A tyrosine set among arginines on a helix was the most distinctive feature of this site on a phage tail assembly protein from Sphingomonas. The design directed against it was a 93-residue helical minibinder.

Target sequence: MSVKADQVENLDEELVIVFKKPIDGPGGPYSQITIREPTADEIELWDKLSGVEADKKAISVVAGIPPAVAGKIPARDFYRAARRIGAFLS

Starting binder: SLRRRLRREIRRIIRRLERLADAIENGEEGEEEYAREYADAFFEEVEEMAEELDEEDDEIDRILDILAIILMLIRYGGRKNIKRIRRLLRRLN

Folding the sequences together gives this model.
Amino acid sequence: MSVKADQVENLDEELVIVFKKPIDGPGGPYSQITIREPTADEIELWDKLSGVEADKKAISVVAGIPPAVAGKIPARDFYRAARRIGAFLS
Amino acid sequence: SLRRRLRREIRRIIRRLERLADAIENGEEGEEEYAREYADAFFEEVEEMAEELDEEDDEIDRILDILAIILMLIRYGGRKNIKRIRRLLRRLN
Repeated sequence: MSVKADQVENLDEELVIVFKKPIDGPGGPYSQITIREPTADEIELWDKLSGVEADKKAISVVAGIPPAVAGKIPARDFYRAARRIGAFLS
Repeated sequence: SLRRRLRREIRRIIRRLERLADAIENGEEGEEEYAREYADAFFEEVEEMAEELDEEDDEIDRILDILAIILMLIRYGGRKNIKRIRRLLRRLN
């Protein structure tokens, strides 16, 4: 088995993640998020955090959603979002 | 069929994750990082295949949810989470 090597094409597009069920939180229910490349100022907001805390903050900042909403994202969608943000930084 | 292919690939991921759990418990640092990269790629492939299904399959969705949790536990500290990872892997059997 080989690892799919061509992940670069996905980085040229924003990742839209549509939730199976809307997530309740400040600002109304959230039915989807969009993950785009962060700016340096944004990265500075979480660069001293680690683990899940860093990824929640990163998703909150990049997707423009409250941290409480980012913490409610189901594992499958959260993992995809965290991976995409990480791919921009590597 | 596409469904049969998907179930076969899921079984391959589960077997790889079991080997990764062994490597984590044995303290094989280089193997952990390498296996994590492969696990990420496998999960992405399975997600793509699942999106191709015309209708939802509750069993497959549950399996993918559990796999995502396992992958997150590995990402955020595989050694610290090894007991939870093993418990979740047993639920897939």

All structures and outcomes here were computed, not measured, so every statement about binding is a prediction.

That tyrosine, the target's Tyr79, lay beside Ala75 and Phe78, with Arg76, Arg80 and Arg83 supplying positive charge and Asp55 negative charge. The binder met this surface with its second and third helices. Each mutant was made from, and compared with, the best design so far, called the baseline.

## Mutant 1: position 71

The first mutant had methionine in place of Leu71, a third-helix residue that rested against the target's Tyr79. Modelled in complex, it was seemingly a stronger binder, and it became the baseline. Met71 kept that contact, while the binder's Glu44 and Glu47 reached the target's Arg80 and its Arg75 reached Ala82. The flexible, nonpolar side chain may have let the helices settle more closely.

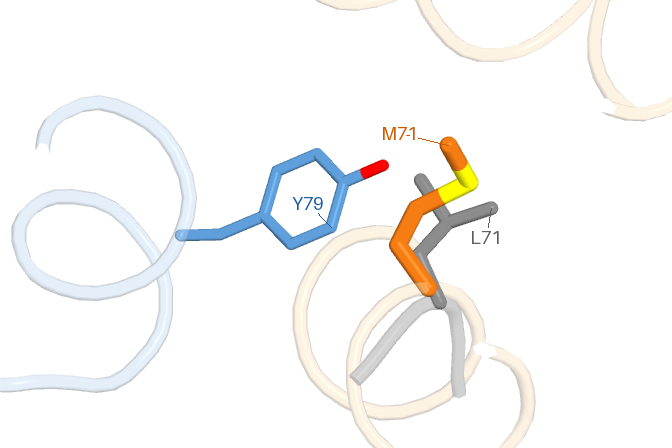
Methionine in place of Leu71 beside Tyr79, with the old side chain gray, the new one orange and target residues blue. The close-ups each come from a single predicted structure, whose polar contacts are dashed; the discussion ignores those that don't recur across predictions.

## Mutant 2: position 41

Tyrosine went in place of Ala41, which grazed the target's Arg83 from the second helix. Predicted affinity was essentially unaltered, and the baseline stood. Tyr41 lay against the target's Gln7, but the binder's Glu47 lost its packing on Arg80, so gain and loss may have cancelled.

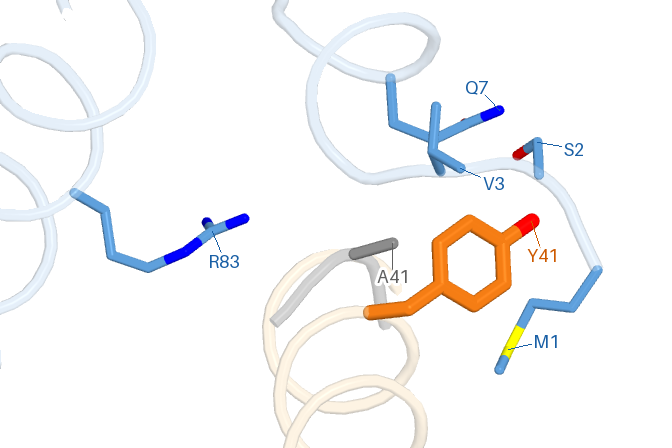
Tyrosine in place of Ala41, with the target's Val3, Gln7 and Arg83.

## Mutant 3: position 56

Aspartate was put in place of Glu56, a loop residue that brushed the target's Lys20. The model suggested that complex formation was largely unaffected, and the replacement was not kept. The shorter acid made no lasting contact, though the binder's Tyr38 now met the target's Val3. The original touch had probably contributed little.

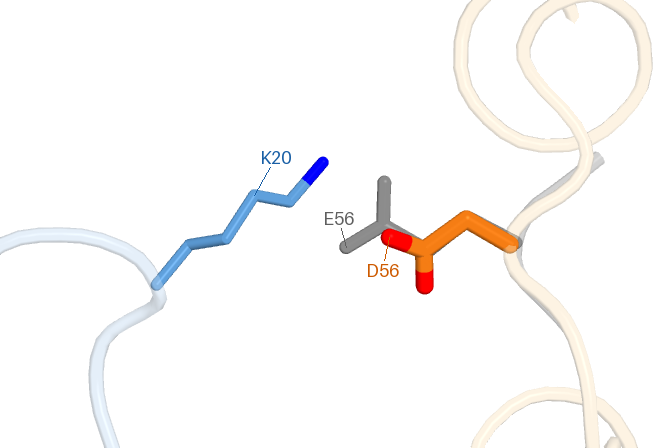
Aspartate in place of Glu56, with the target's Lys20.

## Mutant 4: position 61

This mutant had glutamine in place of Asp61, which formed salt bridges from the third helix to the target's Lys20 and Arg76. In a word, the prediction was worse, so Asp61 stayed. Gln61 hydrogen-bonded to Arg76, but both bridges were gone, as were the binder's Glu44 and Glu47 contacts with Arg80. A neutral amide was apparently a poor substitute for an acid between basic residues.

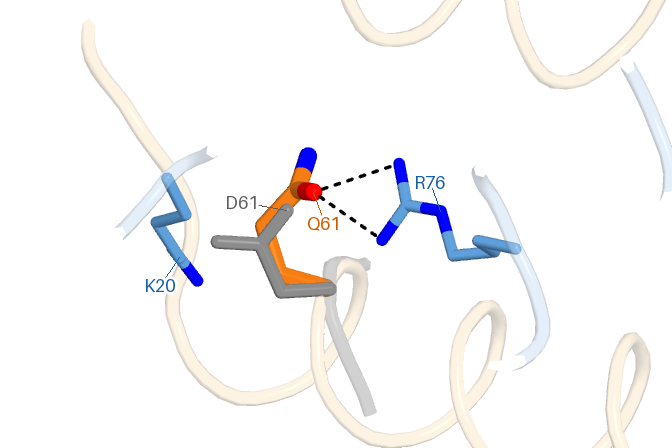
Glutamine in place of Asp61, with the target's Lys20 and Arg76.

## Mutant 5: positions 48, 65 and 68

Threonine went in place of Glu48, histidine in place of Asp65 and phenylalanine in place of Ala68. Glu48 had no steady partner, Asp65 paired with the target's Arg76, and Ala68 sat against its Ala75 and Arg76. The combination seemed to hurt predicted binding badly and was dropped. No reliable bound arrangement emerged. Lost charge pairing or a ring crowded into alanine's space could have been responsible, but neither was tested alone.

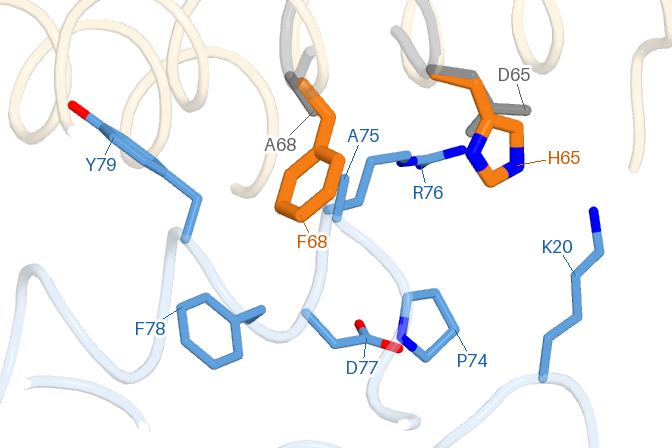
Phenylalanine in place of Ala68 and histidine in place of Asp65, overlaid on the baseline's pose near the target's Ala75 and Arg76.

## Mutant 6: positions 42, 71 and 80

Here aspartate stood in place of Phe42, arginine in place of Met71 and arginine in place of the binder's Lys80. Phe42 skimmed the target's Met1 and Val3, Met71 lay on Tyr79, and Lys80 had no regular contact. The modelled mutant was seemingly a far weaker binder and was discarded. It could not be placed on the target with confidence. Charging two nonpolar positions was a plausible cause, although the three effects could not be separated.

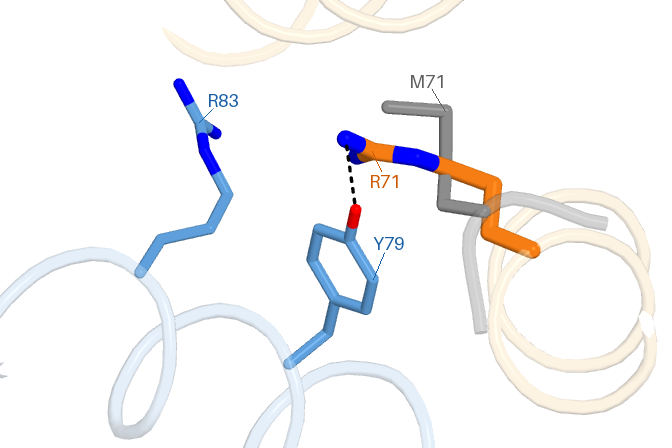
Arginine in place of Met71, with the target's Tyr79 and Arg83.

## Mutant 7: position 76

Leucine went in place of the binder's Tyr76, which covered the target's Gly51, Val52, Asp55 and Phe78 from the third helix and hydrogen-bonded to Asp55. Predicted affinity was severely compromised, and tyrosine was retained. The model found no dependable pose, presumably because leucine offered neither the broad ring nor the hydroxyl.

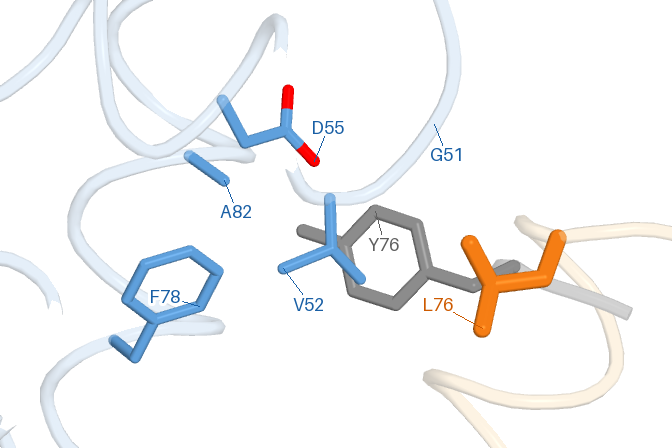
Leucine in place of Tyr76, with the target's Gly51, Val52, Asp55 and Phe78.

## Mutant 8: position 72

Phenylalanine was tried in place of Met72, which nestled among the target's Ala75, Phe78 and Tyr79. It was predicted to disfavor complex formation strongly and was not kept. No convincing complex was obtained. The patch was nonpolar, but a rigid ring was probably too bulky or the wrong shape for it.

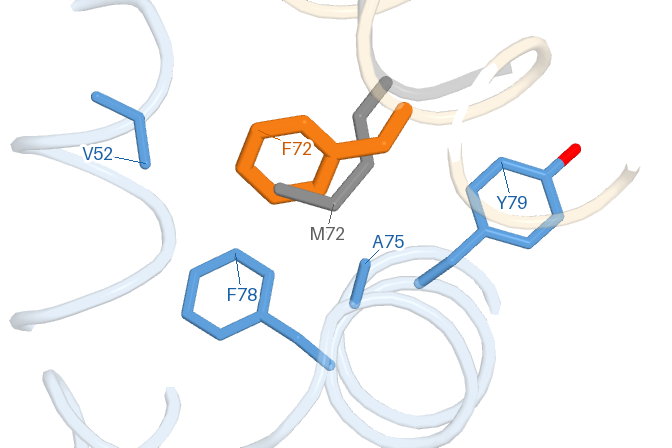
Phenylalanine in place of Met72, with the target's Ala75, Phe78 and Tyr79.

## Mutant 9: position 42

Isoleucine went in place of Phe42, the second-helix residue that just reached the target's Met1 and Val3. The computed verdict was better, and this mutant became the baseline, carrying Met71 and Ile42. Ile42 had no steady target contact, but the binder's Glu47 gained packing against Arg76. The benefit was probably indirect, perhaps through how the binder's helices fitted together.

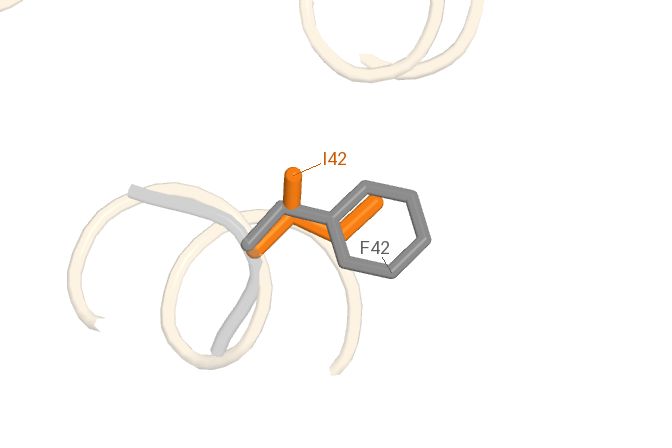
Isoleucine in place of Phe42, with the old binder overlaid on the new pose and no target residue near enough to draw.

## Mutant 10: positions 53, 68 and 75

This mutant had phenylalanine in place of Leu53, glycine in place of Ala68 and alanine in place of Arg75. Leu53, in a loop, had no target partner, and Ala68 leaned on the target's Ala75 and Arg76. The binder's Arg75 bridged to Asp55 and lay against Tyr79 and Ala82. The set seemed to hurt predicted binding and was rejected.

Gly68 scarcely reached the target, and neither of the other new residues engaged it. The binder shifted, its Glu47 leaving Arg76 for Arg80 and Arg83, and its Glu51 losing Arg80. Trimming two interface side chains may have loosened the fit, though no single replacement could be blamed.

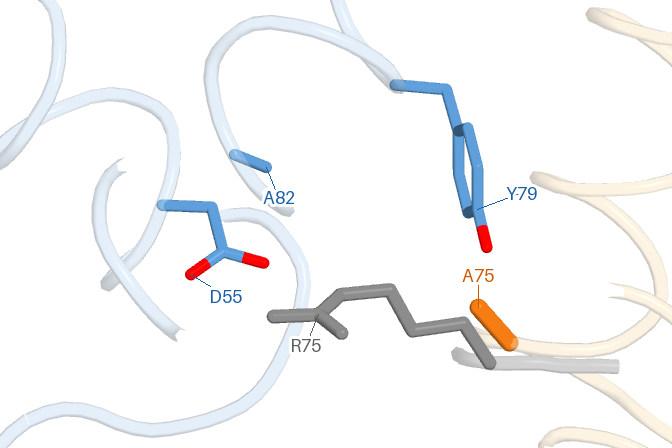
Alanine in place of Arg75, with the target's Asp55, Tyr79 and Ala82.

## Mutant 11: positions 40, 52 and 71

Glycine went in place of Asp40, aspartate in place of Glu52 and aspartate in place of Met71. Asp40 hydrogen-bonded to the target's Tyr79 and touched Arg83, Glu52 had no steady contact, and Met71 rested on Tyr79. In the model this was seemingly a much weaker binder, and the baseline held. Its position on the target was unresolved. Disturbing two partners of Tyr79 at once was a likely, but unisolated, cause.

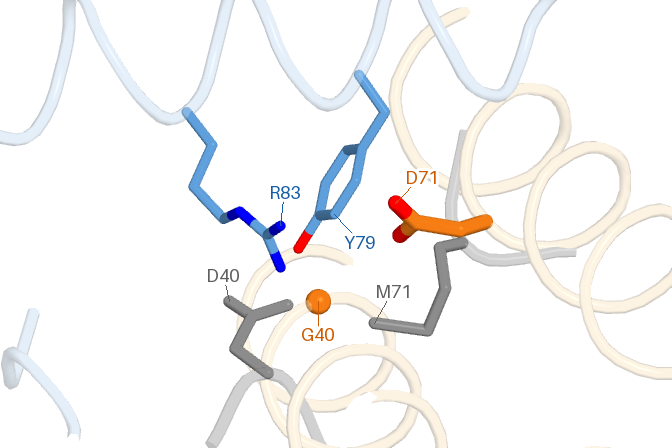
Glycine in place of Asp40 and aspartate in place of Met71, with the target's Tyr79 and Arg83.

## Mutant 12: position 41

Aspartate was put in place of Ala41, at the fringe of the target's Arg83. Predicted affinity stayed about the same, so alanine remained. Asp41 formed a salt bridge with Arg83, while the binder's Glu47 lost its packing on Arg76. With tyrosine also neutral here, this looked like a tolerant edge position where an extra contact bought little.

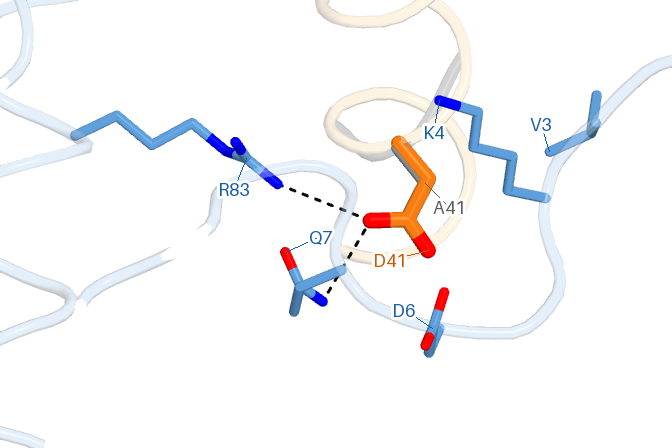
Aspartate in place of Ala41, with the old binder overlaid on the new pose near the target's Gln7 and Arg83.

## Mutant 13: position 71

Glutamine went in place of Met71, against the target's Tyr79. The prediction was that it heavily disfavored complex formation, and methionine stayed. No trustworthy pose was found. Since glutamine is close to methionine in size, polarity was the likely problem, which also fitted the mutants carrying arginine or aspartate here.

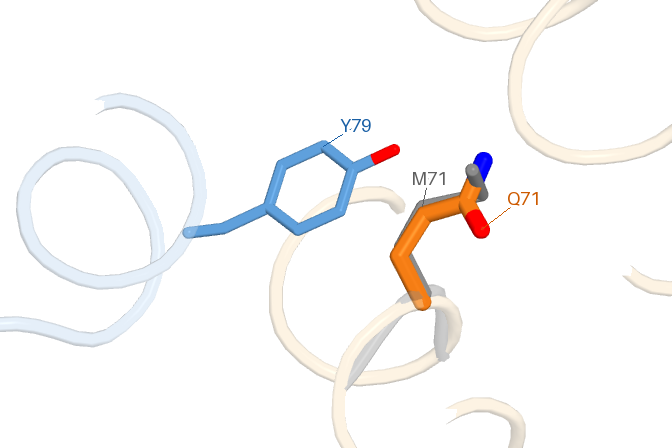
Glutamine in place of Met71, with the target's Tyr79.

## Mutant 14: position 52

This mutant had tryptophan in place of Glu52, a second-helix residue with no lasting hold on the target. The prediction came out worse, and the replacement was dropped. Trp52 found no steady partner either, so the contacts did not explain the result.

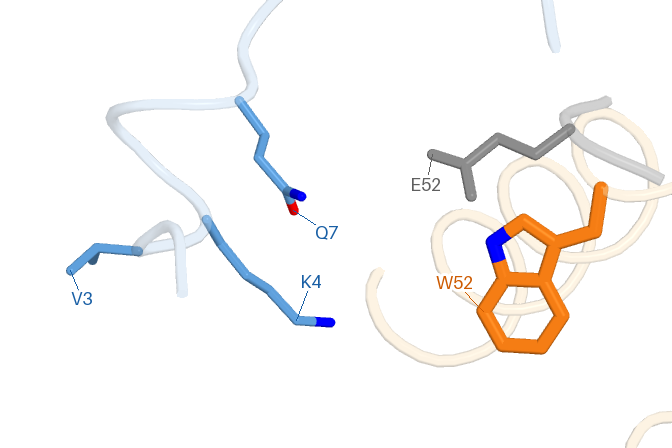
Tryptophan in place of Glu52, with the target's Val3, Lys4 and Gln7.

## Mutant 15: positions 29, 47 and 72

Proline went in place of Glu29, leucine in place of Glu47 and leucine in place of Met72. Glu29 made no regular target contact, Glu47 packed and paired with the target's Arg76, and Met72 sat among Ala75, Phe78 and Tyr79. Together they seemed to help predicted binding greatly, and all three entered the baseline.

Leu47 gave up the salt bridge but lay across the target's Arg76, Tyr79 and Arg80. Leu72 kept methionine's partners, and Pro29 stayed off the interface. The binder's Arg75 lost touch with Tyr79, and its Tyr76 with Phe78. Arginine's long stem can pack against hydrocarbon, so Leu47 may have extended the nonpolar contact around Tyr79, but the credit belonged to the set.

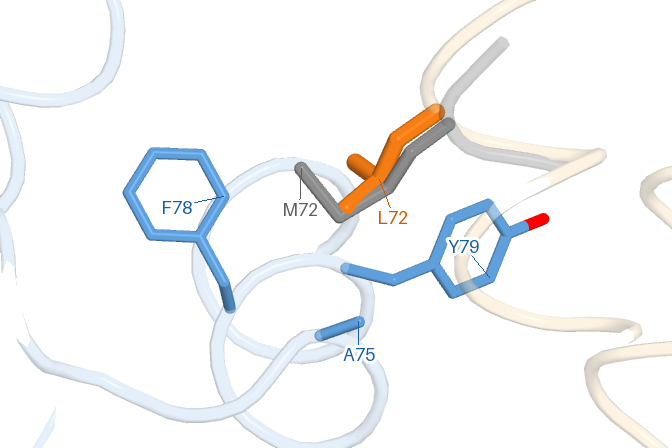
Leucine in place of Met72, with the target's Ala75, Phe78 and Tyr79.

## Mutant 16: position 87

Lysine was put in place of Arg87, on the fourth helix and clear of the target. The modelled mutant was seemingly no different as a binder and was not adopted. Lys87 also made no contact, and keeping the charge at a remote site probably disturbed little.

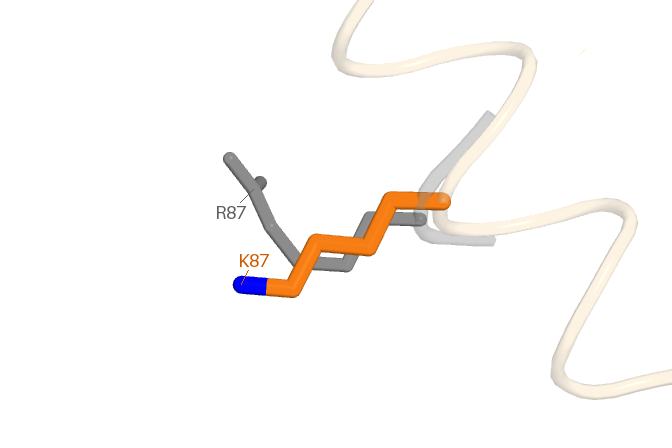
Lysine in place of Arg87, with no target residue near enough to draw.

## Mutant 17: position 23

Isoleucine went in place of Ala23, a first-helix residue away from the interface. Predicted affinity fell sharply, and alanine was kept. Ile23 did not engage the target, yet the binder's Leu47 lost Tyr79 and its Glu51 lost Arg80, while its Asp61 and Tyr76 gained contacts with Arg76 and Phe78, respectively. The larger, branched side chain may have upset the binder's own helix packing.

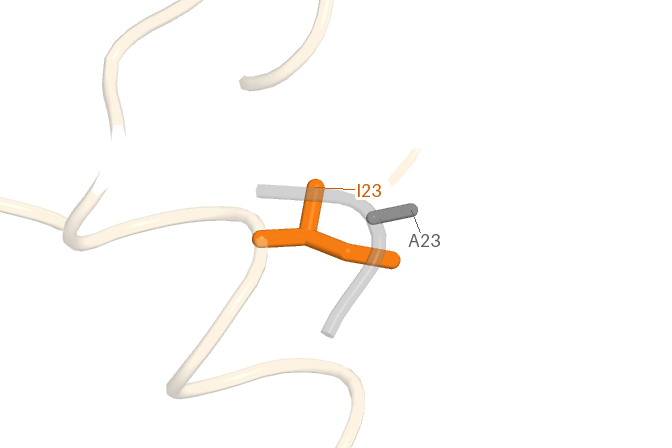
Isoleucine in place of Ala23, with no target residue near enough to draw.

## Mutant 18: positions 14, 36 and 62

This mutant had valine in place of Ile14, alanine in place of Arg36 and aspartate in place of Arg62. The old residues, on the first three helices, had no steady target contacts. The set was predicted to disfavor complex formation and was left out. The new residues made no contacts either, but the binder's Leu47 came off the target's Tyr79. That suggested an indirect effect, with no clear source.

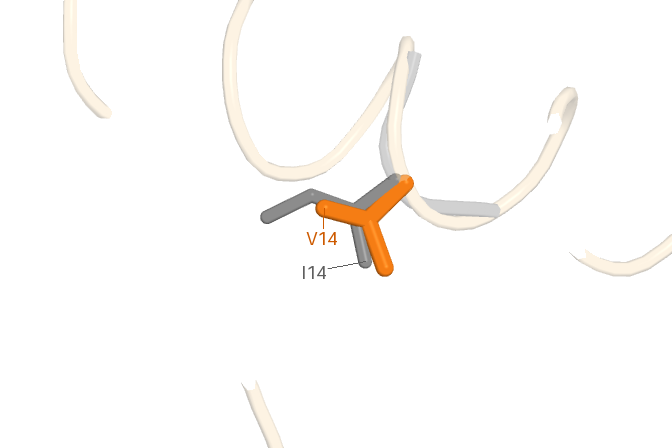
Valine in place of Ile14, with no target residue near enough to draw.

## Mutant 19: position 75

Glutamate went in place of the binder's Arg75, which bridged to the target's Asp55 and touched Ala82 but lay near the like-charged Arg83. The computed result, in a word, was worse, and arginine stayed. Glu75 held no steady contact. The bridge to Asp55, also absent in the alanine-bearing mutant, apparently mattered more than any repulsion from Arg83.

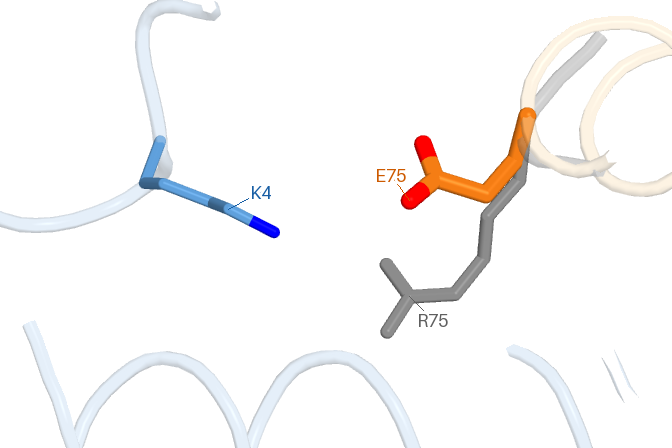
Glutamate in place of Arg75, with the old binder overlaid on the new pose and the target's Lys4 drawn.

## What the target wanted

The best design was mutant 15, which carried Pro29, Ile42, Leu47, Met71 and Leu72. It was predicted to bind far better than the start, with a confidently modelled interface.

Final binder: SLRRRLRREIRRIIRRLERLADAIENGEPGEEEYAREYADAIFEEVLEMAEELDEEDDEIDRILDILAIIMLLIRYGGRKNIKRIRRLLRRLN

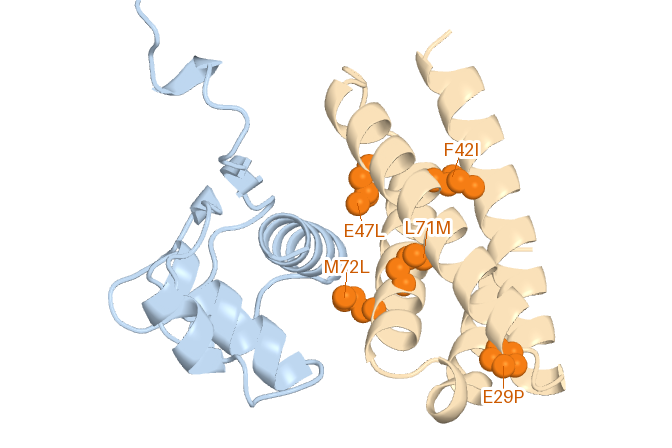
The final complex, with the target pale blue, the binder pale orange and side chains differing from the start as orange spheres.

The predictions favored a nonpolar center around the target's Tyr79, made by the binder's Phe43, Leu47, Met71 and Leu72, with the small Ala68 alongside. Methionine was preferred at 71, while the leucines at 47 and 72 were supported only as part of a set. The binder's Tyr76 supplied a ring and hydroxyl near the target's Val52 and Asp55, and its Arg75 a positive charge for Asp55.

Acids lined the rim, with the binder's Asp61 and Asp65 facing Arg76, Glu51 facing Arg80, and Asp40 and Glu44 facing Arg83. Of these, only Asp61, which also reached Lys20, was tested alone.

The predictions argued against a polar residue at binder position 71, phenylalanine at 72, leucine at 76, a neutral amide at 61 and an acid at 75. Added contacts at 41 brought no expected gain. Positions without steady target contacts also mattered, as the models favored isoleucine at 42 but penalized extra bulk at 23 and tryptophan at 52.